A tyrosine on one of the target's helices offers a binder a broad aromatic face, with lysines and an arginine close by and a strand of mostly small or greasy residues alongside. The target is NADH-quinone oxidoreductase subunit F from Eubacteriales, or possibly one domain of it, and the binder is a nanobody. Nobody has measured binding here: every structure and outcome comes from a computational prediction.

Target sequence: MSVIQICVGSSCHIKGSYRVIQTYKKLIEKYGLGDQVELKASFCMQKCTNGIAATFDGEPVENLSIQNCEAIFMEKVMR

Starting nanobody: QVQLVESGGGLVQAGGSLRLSCAASGSISNSDNAGWYRQAPGKQRELVAAIISGLGPIYADSVKGRFTISRDNAKNTVYLQMNSLKPGDTAVYYCNLDRELRGEYYDYWGQGTQVTVSS

This is the structural model for those sequences.
């Protein structure tokens, strides 16, 4: 069971966090990963100038964005 | 276009409770993300609580255990139950709805309702 945690915090990043969550929900459904991947959201305080804060199995991901989130998912989840 | 109108704010003593309501002019659904934010004078607007589509609710650490967000889609209303209020909870509270429709994203904000907690 892999765990993806997306942080939702300041208003300047909340739309990006929602978009990444939406994308990952669609990918989990597309690849039939509902029993293998848990997608979670949590509160965090995050600087407005940085990317979306997230962890994959507890490991932080750098520079997560709407544009790169699918590639990161493929790298971390679909190995 | 969806309009959001907050109500239920006011003056309350510390330790008291308030229930905020956010009435939407159109239908809301489980696919929408709903949230409450607050802004105190001189501070940035901060997330208080959100119901994220397909996931459970989340809360800011400062309100966890005291506040509860809920949604009644039949009434097109989002609620924030606020218990054990503290002077630090004093702020204007804003309702937010975020919607994805045919690949486009829309967010809606209410006008805000003042909550003042006296010691």
């Amino acid at each position: 069971m892999s765990v993806i945690q997306i942080c939702v915090g300041s208003s300047c990043h909340i739309k990006g966090s929602y978009r990444v969550i939406q994308t990952y929900k669609k990918l989990i459904e597309k690849y039939g990963l509902g029993d293998q991947v848990e997608l979670k959201a949590s509160f965090c305080m995050q600087k407005c100038t940085n990317g979306i804060a997230a962890t994959f199995d507890g490991e932080p991901v750098e520079n997560l964005s709407i544009q790169n989130c699918e590639a990161i998912f493929m790298e971390k989840v679909m190995r | 276009q969806v309009q959001l109108v907050e109500s239920g704010g006011g003056l309350v003593q510390a330790g008291g409770s308030l229930r905020l309501s956010c009435a939407a002019s159109g239908s809301i659904s489980n696919s929408d993300n709903a949230g409450w934010y607050r802004q105190a004078p001189g501070k940035q607007r901060e997330l208080v609580a959100a119901i994220i589509s397909g996931l459970g609710p989340i809360y800011a650490d400062s309100v966890k255990g005291r506040f509860t967000i809920s949604r009644d889609n039949a009434k097109n209303t989002v609620y924030l139950q606020m218990n054990s209020l503290k002077p630090g909870d004093t702020a204007v509270y804003y309702c937010n709805l975020d919607r994805e429709l045919r690949g486009e994203y829309y967010d809606y904000w209410g006008q805000g309702t003042q909550v003042t907690v006296s010691s």

Residues are numbered sequentially along each chain, without an antibody numbering scheme. At the start, the target's tyrosine, Y18, meets nanobody residues from all three binding loops: N33 in CDR1, I52 in CDR2 and D98 in CDR3. Every change is made to the nanobody, and each design is compared with the reference, meaning the best design so far.

What does S53R do in CDR2? The serine hydrogen bonds to the target's K25, partly through its backbone. Computed binding goes down, and the design has no reliable placement on the target. Arginine probably brings unwelcome bulk and positive charge up against the lysine.

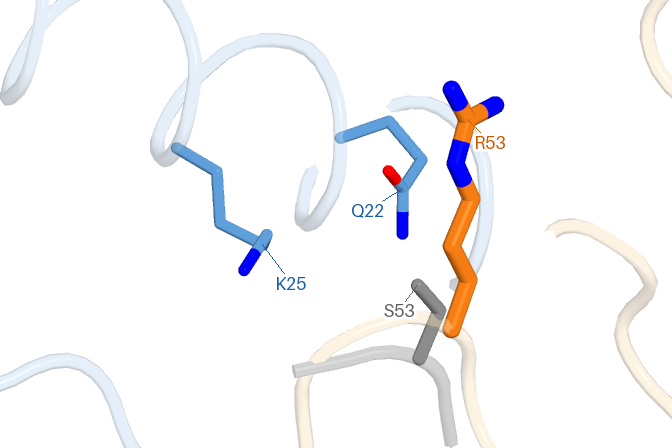
S53R beside the target's Q22 and K25, with the old side chain in gray, the new one in orange and target residues in blue. The close-ups each come from a single predicted structure, whose polar contacts are dashed; a bond that most other predictions lack is treated as absent in the text.

How does L55E fare, further along the same loop? The leucine rests against the target's I21 and A41. This design ranks worse, and the prediction cannot settle on a complex. A charged carboxylate is likely a poor substitute on such a greasy patch.

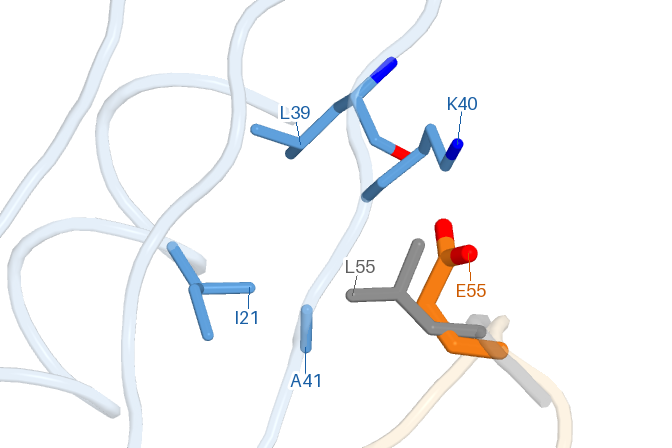
L55E overlaid on the reference pose, with the target's I21, L39, K40 and A41.

What about Y59K? This CDR2 tyrosine only grazes the target's F43. The change is predicted to be harmless, with no real gain either, and the reference stays. Lysine makes the same glancing contact, which suggests that the position contributes little.

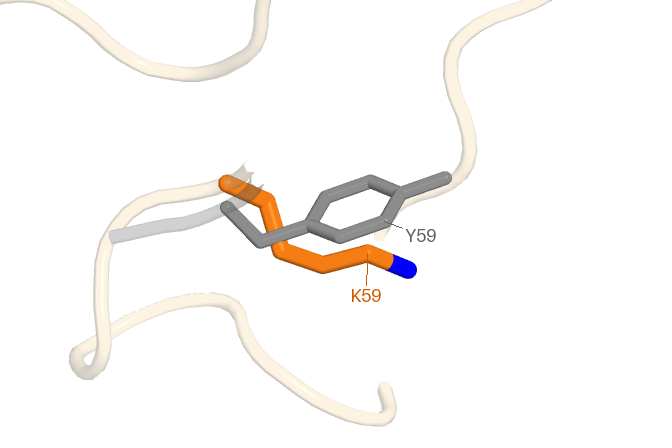
Y59K, with no target residue near enough to show.

What happens with I58L+D98W? In CDR2, I58 lies against the target's V8, A41 and S42, while in CDR3, D98 touches Y18 and forms a salt bridge with R19. Computed binding goes up, and this becomes the reference.

L58 keeps A41 and S42 but leaves V8, and W98 lies against both Y18 and R19. Elsewhere, the nanobody's R45 gains a backbone hydrogen bond to the target's S10, its I52 and L55 lose touch with I21, and its E100 loses a hydrogen bond to Q22. A broad ring against tyrosine and arginine could well outweigh a salt bridge, but the two changes arrive together and neither can claim the gain.

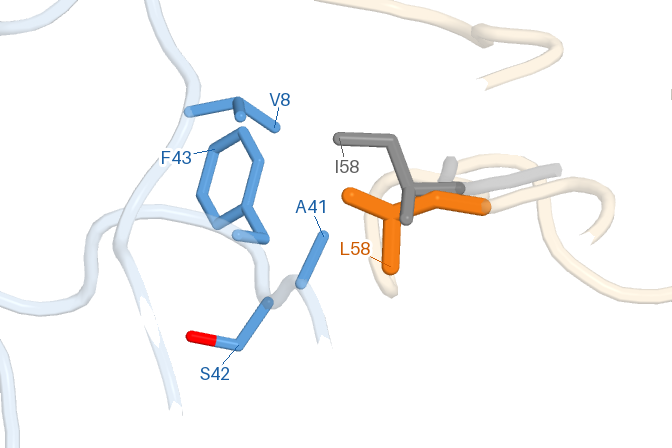
I58L with the target's V8, A41, S42 and F43.

What does A50M bring to the new reference? This CDR2 alanine just brushes the target's Y18. The change is predicted to diminish binding sharply, leaving no dependable bound structure. The alanine's light contact may reflect a cramped space that a long methionine cannot fit.

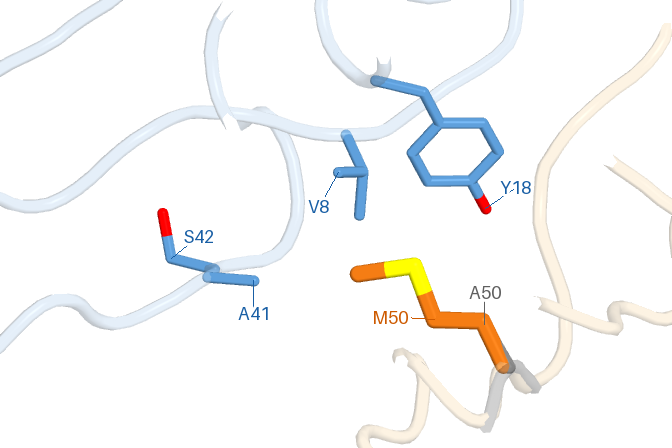
A50M overlaid on the reference pose, with the target's V8, Y18, A41 and S42.

How does Y105K play out in CDR3? The tyrosine leans on the target's R19. The design ranks far worse and cannot be placed with confidence. An aromatic ring is a good partner for arginine's flat, charged end, whereas lysine probably removes that fit and adds repulsion.

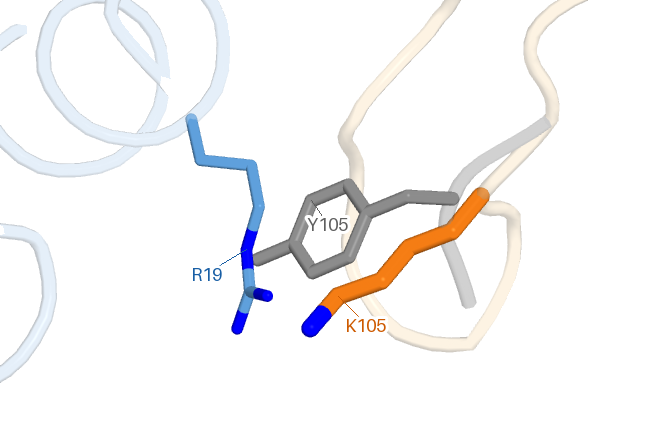
Y105K overlaid on the reference pose, with the target's R19.

And A34V, in CDR1? The alanine has no consistent contact with the target. The change is predicted to be helpful and is carried into the reference. Valine makes no lasting contact either, although the nanobody's E100 regains its hydrogen bond to the target's Q22. Better packing within the nanobody may be responsible, but the contacts do not establish a cause.

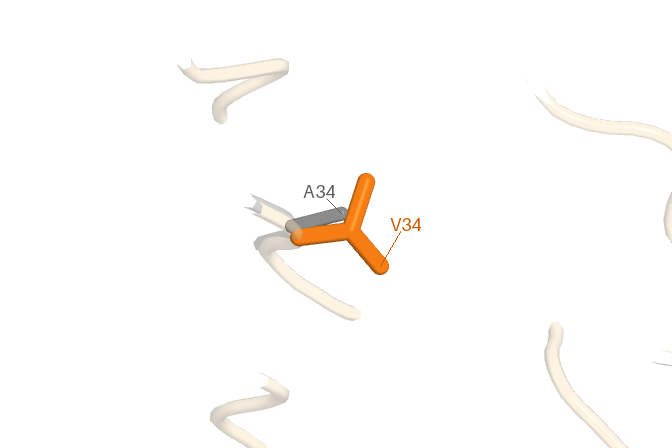
A34V, with no target residue within drawing range.

What does S53K do? In the current reference, the serine holds the target's K25 through a backbone hydrogen bond. Computed binding goes down steeply, and no convincing complex emerges. Arginine and lysine both lose out here, so a long, positive side chain seems ill suited to facing K25.

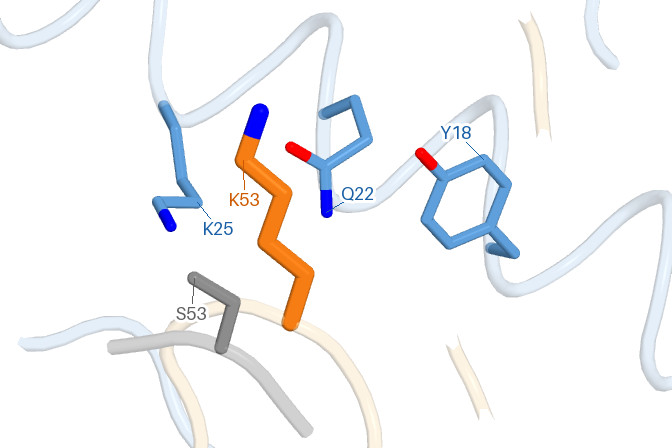
S53K with the target's Y18, Q22 and K25.

Where does L55F+Y59E lead? By now L55 sits against the target's I21, L39 and A41, and Y59 still skims F43. The design ranks about level, so the reference is kept. F55 retains the leucine's partners and also reaches K25, while E59 stays at the fringe of F43. Set beside L55E, this suggests that position 55 needs hydrophobic character more than one exact shape.

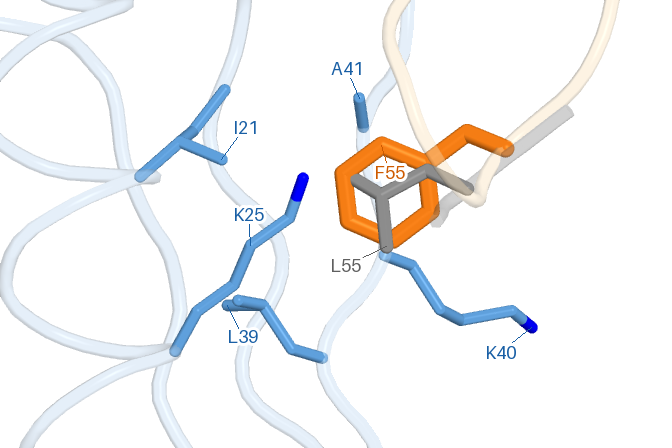
L55F with the target's I21, K25, L39, K40 and A41.

What comes of N96R, at the start of CDR3? The asparagine makes only faint contact with the target's H13 and Y18. The change is predicted to be very harmful, and the model finds no trustworthy way to seat the nanobody. As at position 50, there may be too little room for a long side chain, and the positive charge may add to the trouble.

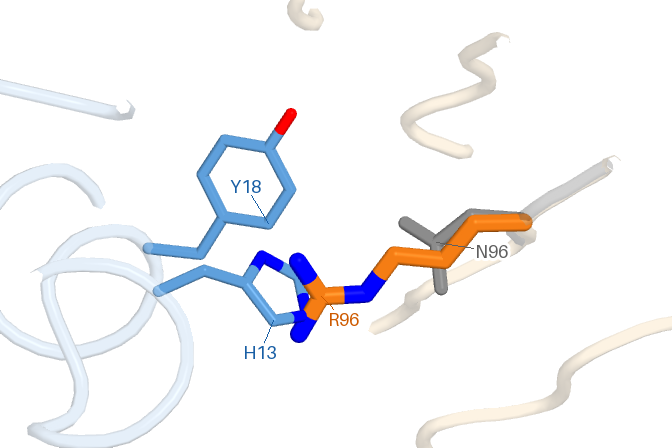
N96R overlaid on the reference pose, with the target's H13 and Y18.

How does N33P compare? This CDR1 asparagine nestles against the target's Y18. The design ranks worse. Proline still touches Y18, so the contacts leave the drop unexplained. Its rigid ring and missing backbone NH might strain the loop.

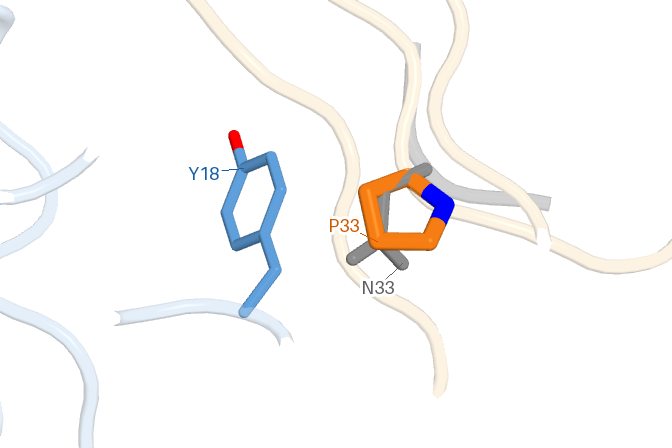
N33P beside the target's Y18.

What is the effect of E100L? In CDR3, the glutamate rests on the target's Q22, hydrogen bonds to it and forms a salt bridge with K26. Computed binding goes down a long way, and the binding mode becomes uncertain. Leucine can form neither polar interaction, which probably makes it a poor match for this stretch of helix.

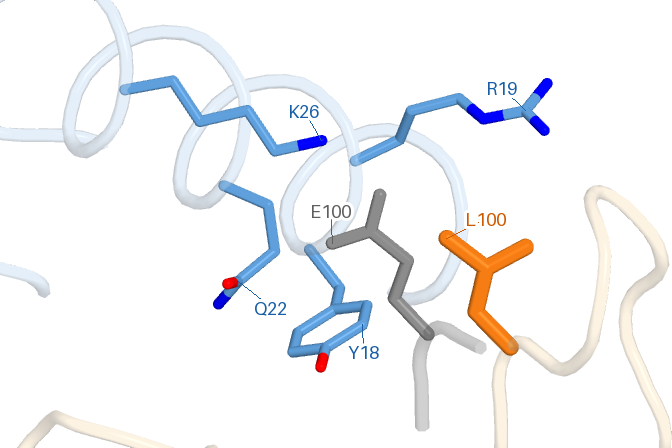
E100L with the target's Y18, R19, Q22 and K26.

What about W98F? The tryptophan now spans the target's Y18, R19 and Q22. The change is predicted to diminish binding. Phenylalanine reaches the same residues, and the nanobody's Y105 picks up a contact with Q22, so no lost partner accounts for the result. The larger ring system of tryptophan probably covers this surface more fully.

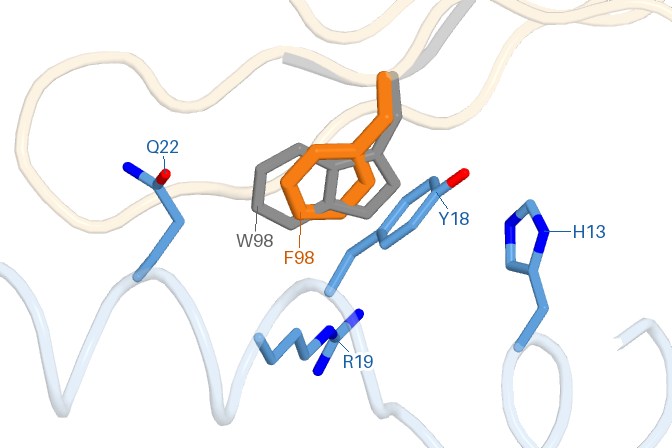
W98F with the target's H13, Y18, R19 and Q22.

How does P57T turn out? This CDR2 proline has no regular partner on the target. The change is predicted to boost binding, and the design takes over as the reference. Threonine has no regular partner either, so the contacts offer no explanation. Removing proline's backbone constraint may let the loop settle more comfortably.

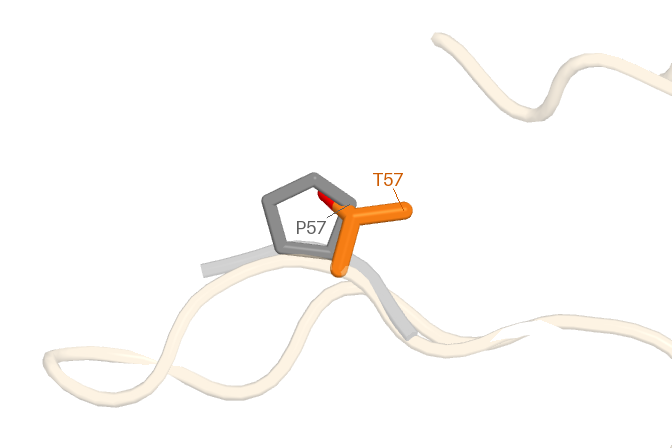
P57T, with no target residue close enough to appear.

What follows from I52L+D107A? In CDR2, I52 fits against the target's V8 and Y18, and in CDR3, D107 now touches and hydrogen bonds to H13. The pair ranks far worse.

L52 keeps Y18 but loses V8, and A107 has no stable contact. The nanobody's Y37 also comes away from the target's S10, and its L55 from K40 and A41. The interface appears to loosen in several places, though the blame cannot be divided between the changes.

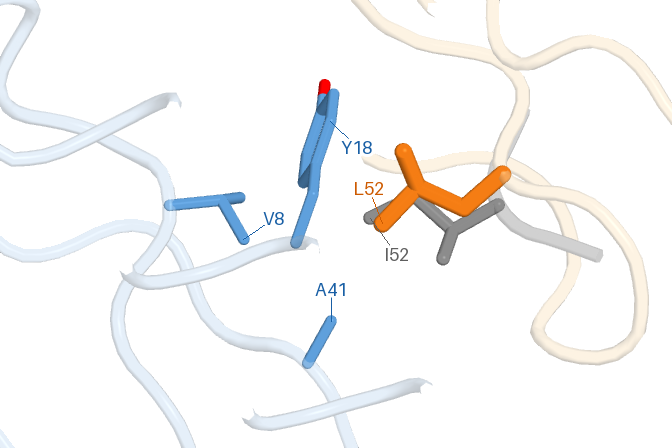
I52L with the target's V8, Y18 and A41.

And L58V+D107N? L58 currently lies on the target's S42 and F43, and D107 has its hydrogen bond to H13. Computed binding holds roughly steady, and the reference stands.

V58 keeps the leucine's partners and adds V8 and A41, while N107 only brushes H13. The nanobody's L47 and D61 gain contacts with the target's G9 and F43, respectively. The hydrogen bond to H13 may be dispensable, or the extra packing may offset its loss.

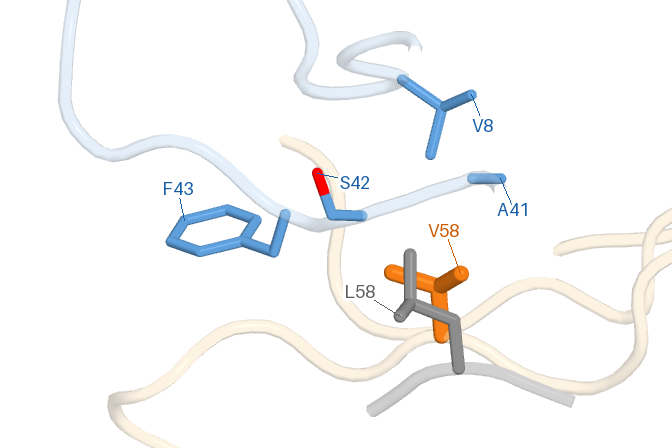
L58V with the target's V8, A41, S42 and F43.

What does I52R do? The isoleucine sits against the target's V8 and Y18. The change is predicted to be severely harmful, with no credible bound arrangement. Arginine probably forces a long, charged group into a snug hydrophobic spot. Together with the design containing I52L, this hints that isoleucine's shape matters here.

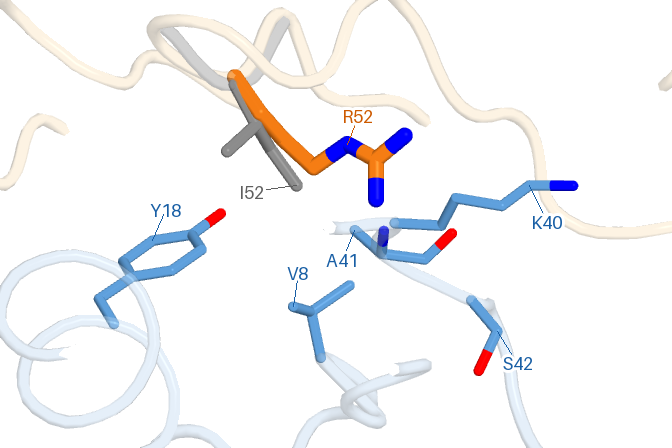
I52R overlaid on the reference pose, with the target's V8, Y18, K40, A41 and S42.

The best design overall is A34V+P57T+I58L+D98W. It ranks far better than the starting nanobody, and its interface is predicted with confidence.

Final nanobody: QVQLVESGGGLVQAGGSLRLSCAASGSISNSDNVGWYRQAPGKQRELVAAIISGLGTLYADSVKGRFTISRDNAKNTVYLQMNSLKPGDTAVYYCNLWRELRGEYYDYWGQGTQVTVSS

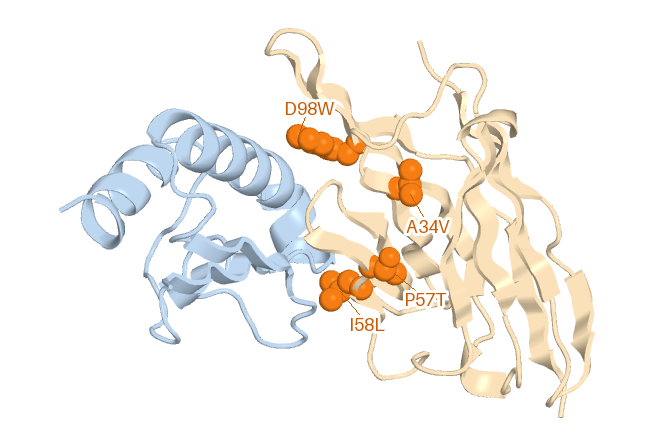
The whole final complex, with the target in pale blue, the nanobody in pale orange and the side chains that differ from the start as orange spheres.

So what does this target want? On the helix bearing Y18, the predictions favor aromatic cover with polar partners alongside. Tryptophan at nanobody position 98 spans the target's Y18, R19 and Q22 and is preferred to phenylalanine. Tyrosine at 105 lies on R19, glutamate at 100 pairs with Q22 and K26, and a small serine at 53 meets K25.

Across the target's strand and nearby loops, they favor hydrophobic side chains: isoleucine at nanobody position 52 for V8 and Y18, leucine or perhaps phenylalanine at 55 for I21, L39 and A41, and leucine or perhaps valine at 58 for S42 and F43. The framework joins in, with L47 and A60 on the target's F43, Y37 and R45 at S10, and Y37 and W109 beside CDR3's D107 at H13. Away from direct contact, valine at 34 and threonine at 57 are favored, while position 59 seems to accept either charge.

The predictions argue against long side chains at nanobody positions 50 and 96, proline at 33, leucine at 100, and charge on the hydrophobic contacts at 52 and 55. Most consistently, they disfavor new lysines or arginines at 52, 53, 96 and 105, which face a site already carrying the positive charges of R19, K25 and K26.